The target is a LysR substrate binding domain-containing protein from Streptosporangiaceae: MPYAIAILAELSARHPAITVEIRSMNFVEQTYVLHRREVDAAFLRPPLPPGVRSLHLATGPRVACLPADDPLVARAPLTLAQLSDHVVVDVPIPELREWWDYWTVNPRPDGRPVRYGPMAGDMDALLSAVARGQAIAFLPAEARYDYTRRGVSYVDVTDLPLSTSALAWLTDHDHPPVTALIQAARAVLQRN

The starting design is a 64-residue minibinder: MSRADFERALRRLEAAGSKLLRLSNGRRRLIIPTKVDGRESVYVFDFSPDSFSVFDFPYLRLRS

Here is the predicted structure of the unmutated complex.
Amino acid sequence: MPYAIAILAELSARHPAITVEIRSMNFVEQTYVLHRREVDAAFLRPPLPPGVRSLHLATGPRVACLPADDPLVARAPLTLAQLSDHVVVDVPIPELREWWDYWTVNPRPDGRPVRYGPMAGDMDALLSAVARGQAIAFLPAEARYDYTRRGVSYVDVTDLPLSTSALAWLTDHDHPPVTALIQAARAVLQRN
Amino acid sequence: MSRADFERALRRLEAAGSKLLRLSNGRRRLIIPTKVDGRESVYVFDFSPDSFSVFDFPYLRLRS
């Protein structure tokens, strides 16, 4: 889903005088950067923090991220029931609890809690824990193309709910370049 | 989004100073000149040309 690239291109074409600073974020940073006004807008994956507005960009599947030597890799596609006893990567701060419980499907459809294990604050730590056989993870399906790692396999899971991506900004943000960004995003979405 | 619309977006960013490279594994790399706290930097998108799969979603600071 290349909406970020298309939106940045549209903004640049419409408003070449707007300077765009672009930064990556880890899991923890997403909990505070908008509210602290460290950034004006973010491409995020719901559930979103309170106090933000958003524009829906895309809907897509999730996948499981397993140690490559897990016997279940050969049995894909899987169900959540087949993964009920696996230890799942956790997040390091309570502000991420709702977001992470969404991504891991906690509780599971049968009401059982997810078994959380080692914590990760970013994708590298998450993939390292999986590659070492310490835990599994659940990610947007795009991860299989963009986050490859020796010792990690991505498998389809038939009963994982879909997930979304969004452009987000503060509800009360009065900043004309943000308005320009939103208009560029709407123009891109209207073509699709 | 159509392939044509995506390729137009890439050409627009190249015209604005970004660089597009083809990697040895068949993926493409888009290098966008940017600033972080007023200092020159780059932001990198690596993607498959066939799937249009982009996992990373950046956050933005905007100045006029």

At the site, the binder's fourth strand, residues 58 to 63, pairs with two stretches of target backbone, Thr19 to Arg23 and Asp40 to Phe43. The loop before that strand meets the target around Asp146 and Tyr147, while the binder's helix lies against target Ile5, Ala6 and Ala9. Every gain, loss and tie described here is a computational estimate, as is every structure.

## Design 1: P58I

What does P58I do at the start of the binder's fourth strand?

Prediction: The design ranks higher and becomes the parent, the basis for further substitutions. Ile58 keeps proline's backbone hydrogen bond and packing with target Phe43 but loses target Ile22, while binder Phe57 shifts toward target Phe27 and Gln30. Isoleucine may simply suit a strand better than proline does.

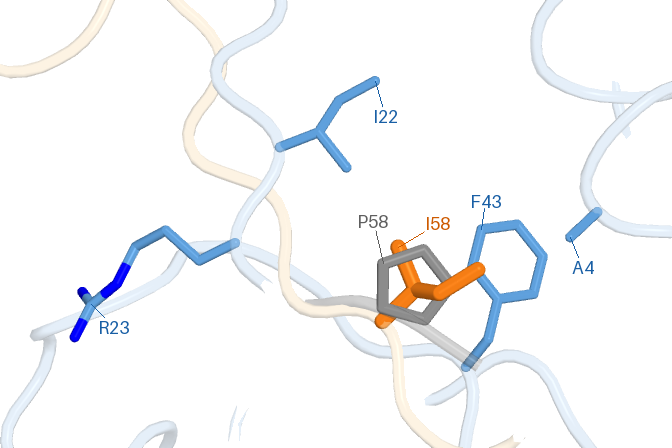
P58I near target Ile22 and Phe43, with the old side chain gray, the new one orange and target residues blue. Each close-up shows one of several predicted models, with close polar atoms joined by dashes; the description keeps to bonds found in a majority of the models.

## Design 2: R27F+I58F

What follows from R27F+I58F, which puts aromatic rings on the second and fourth strands?

Prediction: Predicted affinity holds about level, and the parent stays. Binder Phe58 adds packing against target Ala4, Leu8 and Ile22. Replacing binder Arg27, however, removes a salt bridge to target Asp146 and a hydrogen bond to the backbone of Tyr145. A gain and a loss may be cancelling.

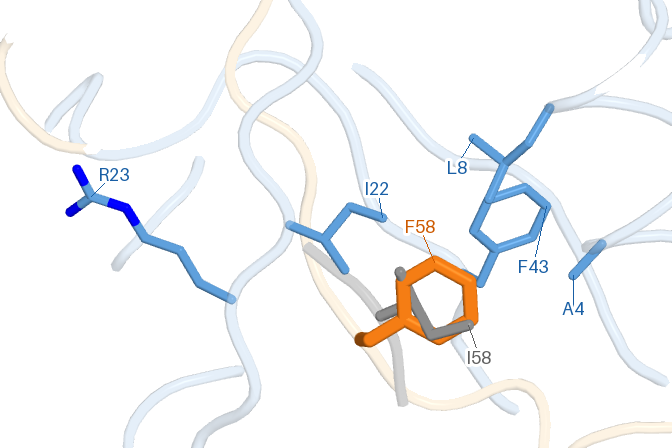
I58F among target Ala4, Leu8, Ile22 and Phe43.

## Design 3: F47R

How does the third strand take the charge introduced by F47R?

Prediction: The design ranks far lower and is dropped. Binder Phe47 only grazes target Asp146, and the variant cannot be placed reliably, so contacts do not explain the loss. The ring may support the binder's own fold.

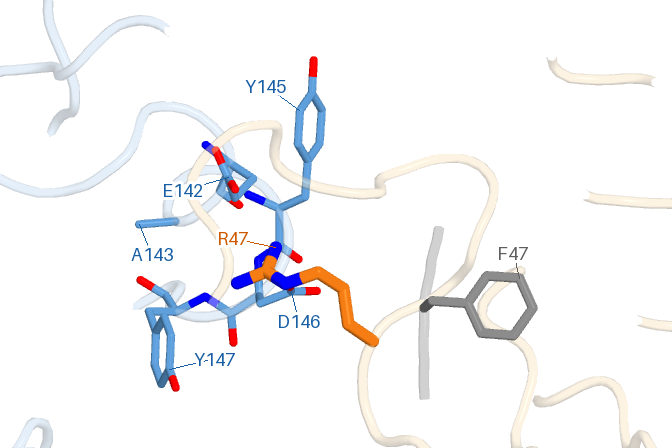
F47R laid onto the parent's pose, near target Tyr145, Asp146 and Tyr147.

## Design 4: V36L

Does the longer side chain of V36L matter on the second strand?

Prediction: The rank hardly moves, so valine stays. Binder Leu36 rests against target Glu21, which valine only brushes. A hydrophobic contact with a charged residue probably offers little.

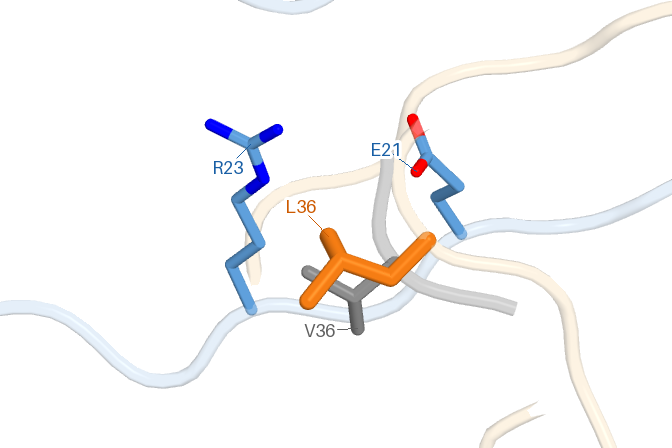
V36L beside target Glu21 and Arg23.

## Design 5: A9V+S53H

What happens when A9V+S53H enlarges a helix residue and a loop residue?

Prediction: Predicted affinity falls sharply, and neither substitution is kept. In the parent, binder Ala9 sits against target Ile5 and Ala6, and binder Ser53 against target Glu142. The variant has no dependable binding arrangement. Either larger side chain could be crowding its neighbours.

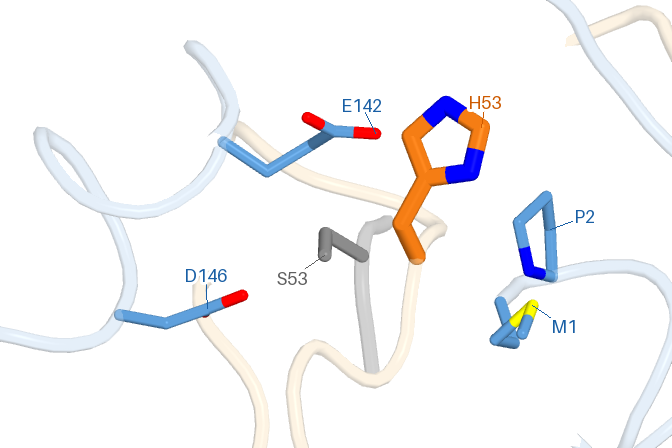
S53H with target Met1, Pro2, Glu142 and Asp146.

## Design 6: L60V+L62P

How does the fourth strand respond to L60V+L62P?

Prediction: The pair is predicted to diminish binding, and both leucines stay. Binder Val60 keeps its backbone pairing but trades leucine's packing with target Leu8, Ile22, Phe43 and Leu181 for Val20 and Ala41. Binder Pro62 loses the backbone hydrogen bonds to target Asp40 and His175. Valine's shorter reach and proline's missing amide hydrogen may both contribute.

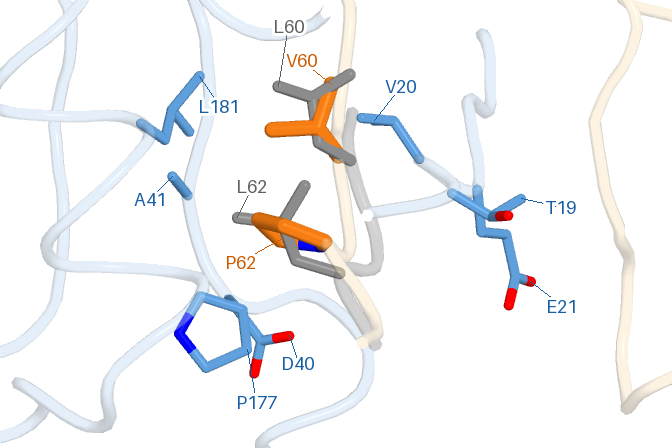
L60V+L62P among target Val20, Asp40, Ala41, Pro177 and Leu181.

## Design 7: F57P+I58F

What if F57P+I58F moves phenylalanine from the end of the loop onto the fourth strand?

Prediction: Predicted affinity rises, making this the new parent. Binder Phe58 again reaches target Ala4, Leu8 and Ile22 while retaining Phe43. Binder Pro57 keeps target Leu44 and exchanges Phe27, Gln30 and Trp99 for Met1 and Met25. The ring plausibly fills a hydrophobic pocket while proline steadies the loop, though neither substitution is tested alone.

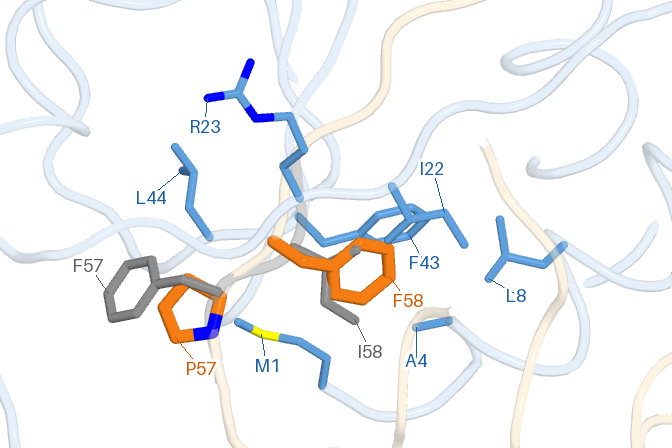
F57P+I58F with target Met1, Ala4, Leu8, Ile22, Phe43 and Leu44.

## Design 8: I32K+V36I

Where does I32K+V36I, on the second strand, leave the design?

Prediction: It ranks about level with the parent, which stays. Binder Lys32 touches target Ile22 as isoleucine does, presumably through the hydrocarbon part of its side chain. Binder Ile36, like valine, only skims the target.

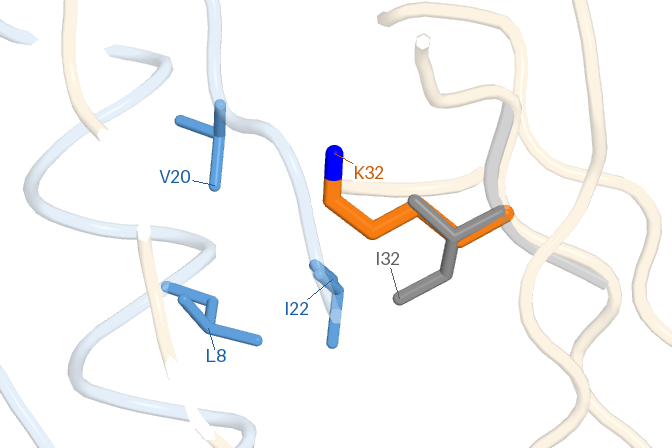
I32K near target Leu8, Val20 and Ile22.

## Design 9: F6I+R12Y

What comes of reshaping the helix with F6I+R12Y?

Prediction: Predicted affinity falls steeply, and the pair is discarded. Binder Ile6 loses phenylalanine's contact with target Ile5. Binder Tyr12 reaches target Ser12 and Ala13 but gives up arginine's salt bridge to target Glu10. The new contacts apparently fail to compensate, although the two losses cannot be weighed separately.

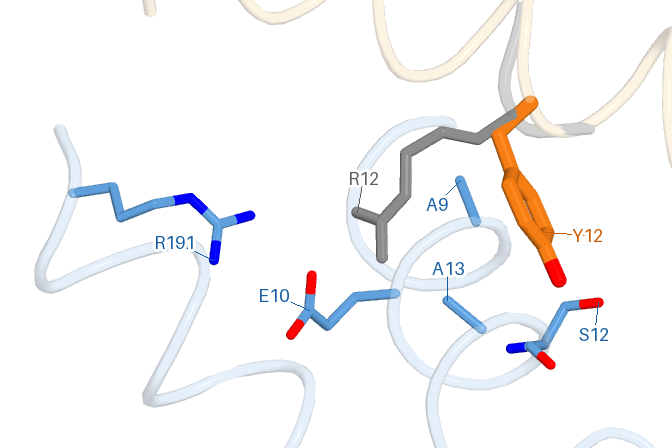
R12Y beside target Ala9, Glu10, Ser12 and Ala13.

## Design 10: F58Y

How much difference does the single hydroxyl of F58Y make on the fourth strand?

Prediction: The design ranks far lower, so phenylalanine stays. Binder Tyr58 keeps target Ile22 and Phe43, including the backbone pairing, but loses Ala4 and Leu8. This hydrophobic pocket probably has neither room nor a hydrogen bonding partner for the hydroxyl.

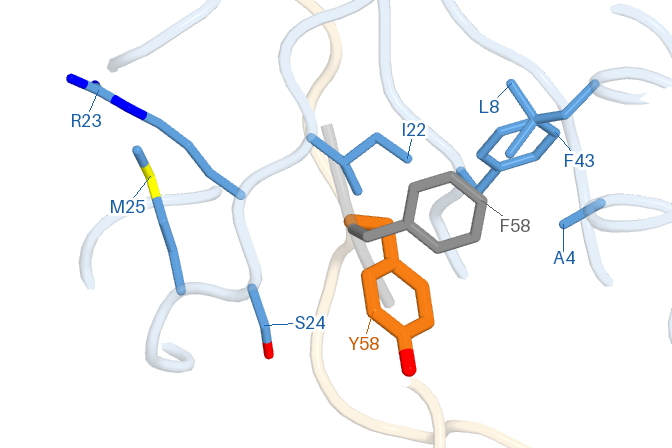
F58Y among target Ala4, Leu8, Ile22 and Phe43.

## Design 11: V36H

Does V36H, a polar ring on the second strand, change anything?

Prediction: Modelled binding is essentially unchanged, and the parent is retained. Binder His36 makes only glancing contact with target Glu21 and Arg23, just as valine does. The position appears to be peripheral.

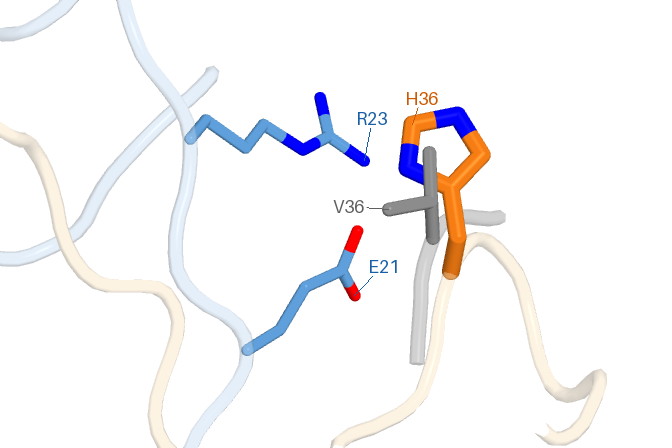
V36H beside target Glu21 and Arg23.

## Design 12: V54S

What does the loop do with the small polar side chain of V54S?

Prediction: The substitution is predicted to diminish binding greatly and is rejected. Binder Val54 lies against target Ile5 and pairs with the backbone of target Met1. Serine instead hydrogen bonds to target Arg45 and Tyr147, and binder Phe55 loses several contacts. Removing a hydrophobic anchor seems to rearrange the loop.

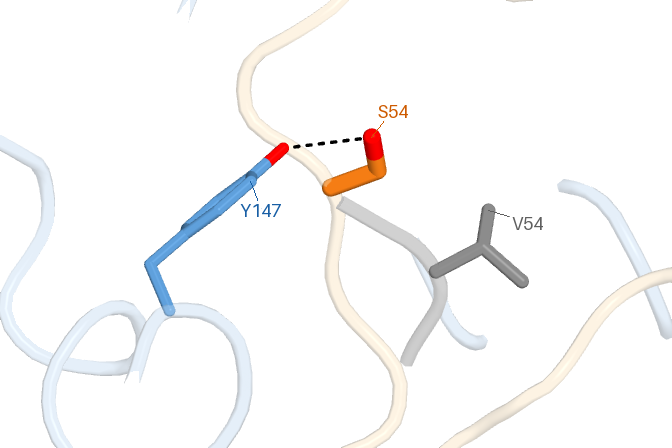
V54S near target Tyr147, with the parent laid onto the new pose.

## Design 13: D56L+L60Q

What if D56L+L60Q makes the loop more hydrophobic and the fourth strand more polar?

Prediction: The design ranks far below the parent and is set aside. In the parent, binder Asp56 hydrogen bonds to target Tyr147, and binder Leu60 nestles among target Leu8, Ile22 and Leu181. No trustworthy complex emerges for the variant. Losing that bond or burying a polar amide could each be responsible.

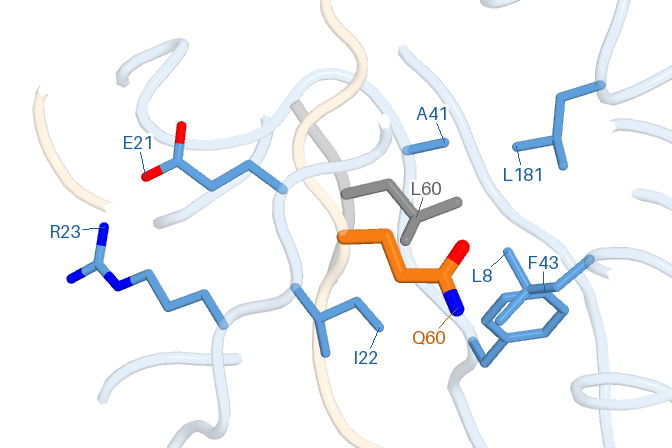
L60Q among target Leu8, Ile22, Phe43 and Leu181.

## Design 14: A9W+R27K

How does A9W+R27K fare, altering the helix and the second strand?

Prediction: Predicted affinity falls a long way, and the parent stands. The variant's placement is uncertain. Lysine keeps the charge that binder Arg27 offers target Asp146, whereas tryptophan may not fit where binder Ala9 meets target Ile5 and Ala6. Crowding would also explain A9V+S53H, but neither design isolates position 9.

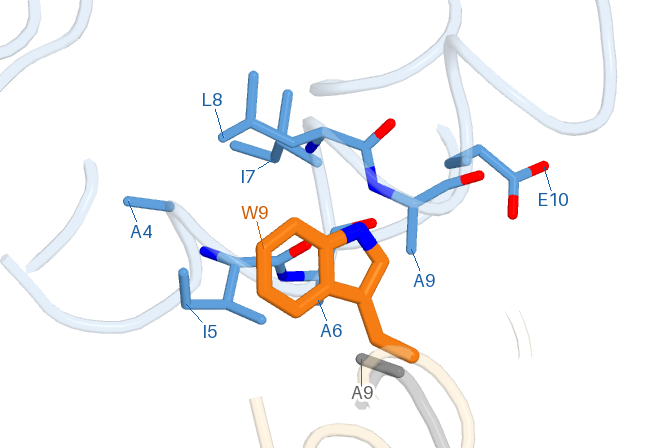
A9W laid onto the parent's pose, against target Ile5, Ala6 and Ala9.

## Design 15: T34V+F55D

What is the effect of T34V+F55D, in the second strand and the loop?

Prediction: This design ranks much lower and goes no further. Binder Val34 touches target Val20 but cannot make threonine's hydrogen bond to its backbone. Binder Asp55 loses much of phenylalanine's packing and its backbone bond to target Arg45, and brings negative charge close to target Asp146. Repulsion and lost contacts may both play a part.

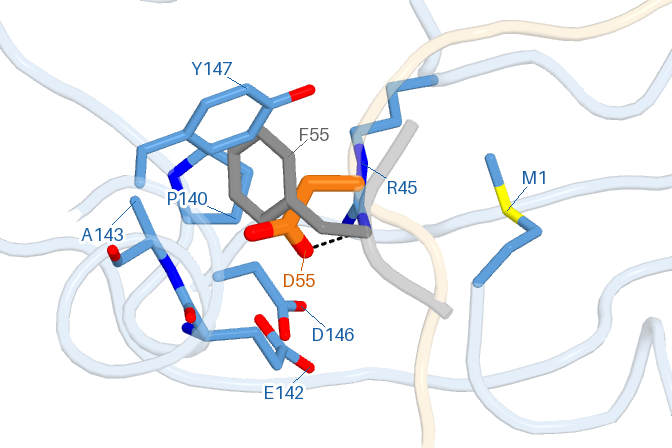
F55D near target Arg45, Glu142, Asp146 and Tyr147.

## Design 16: F52V+F55T

What happens when F52V+F55T removes two rings from the loop?

Prediction: The pair is predicted to boost binding and is kept. Binder position 52 has no consistent target contact before or after. Binder Thr55 covers less surface than phenylalanine, but keeps the backbone bond to target Arg45 and adds a hydrogen bond to target Asp146. A neutral hydroxyl may suit this acidic patch, though F52V could also contribute.

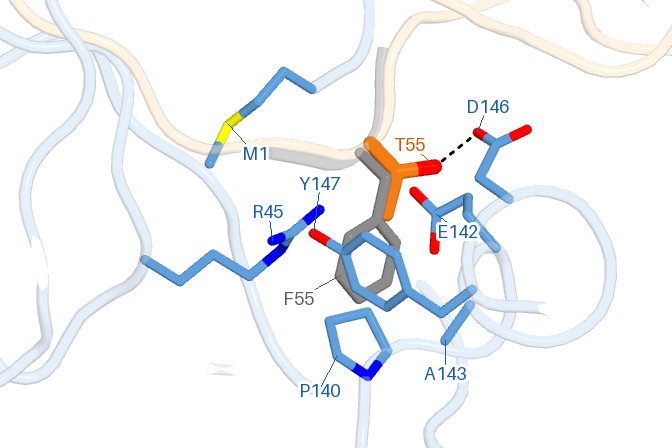
F55T near target Arg45, Glu142, Asp146 and Tyr147.

## What the target wants

Design 16 is the best overall and ranks far higher than the start. It carries F52V+F55T+F57P+P58F: MSRADFERALRRLEAAGSKLLRLSNGRRRLIIPTKVDGRESVYVFDFSPDSVSVTDPFYLRLRS

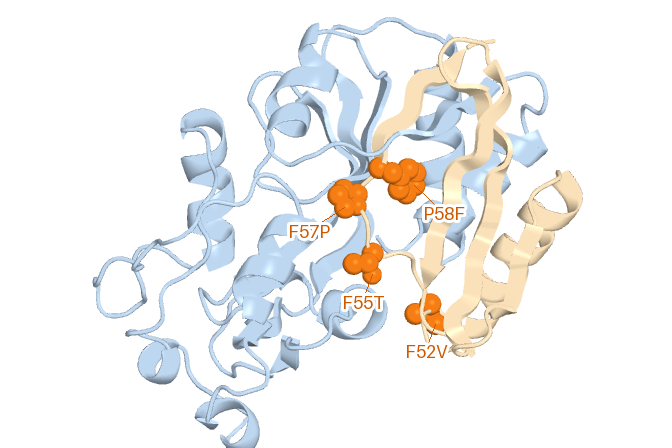
The final complex, with the target pale blue, the binder pale orange and side chains that differ from the start as orange spheres.

The predictions favor a fourth strand that pairs with the target's backbone and buries hydrophobic side chains. Binder Phe58 sits among target Ala4, Leu8, Ile22 and Phe43, with binder Leu60 and Leu62 extending the packing toward target Leu181.

In the binder's loop, they favor hydrophobic Val54, hydrogen bonding Thr55 and Asp56, and Pro57. Elsewhere they favor keeping aromatic Phe6, small Ala9, the hydroxyl of Thr34, and Arg12 and Arg27 opposite target Glu10 and Asp146. Most of these preferences rest on paired substitutions, so individual credit is uncertain. Binder position 36 tolerates every replacement tried, without a predicted gain.

The clearest changes to avoid in the binder are tyrosine at 58, serine at 54 and arginine at 47. Paired designs also argue against bulk at 9, negative charge at 55, a shorter or polar side chain at 60, and proline at 62.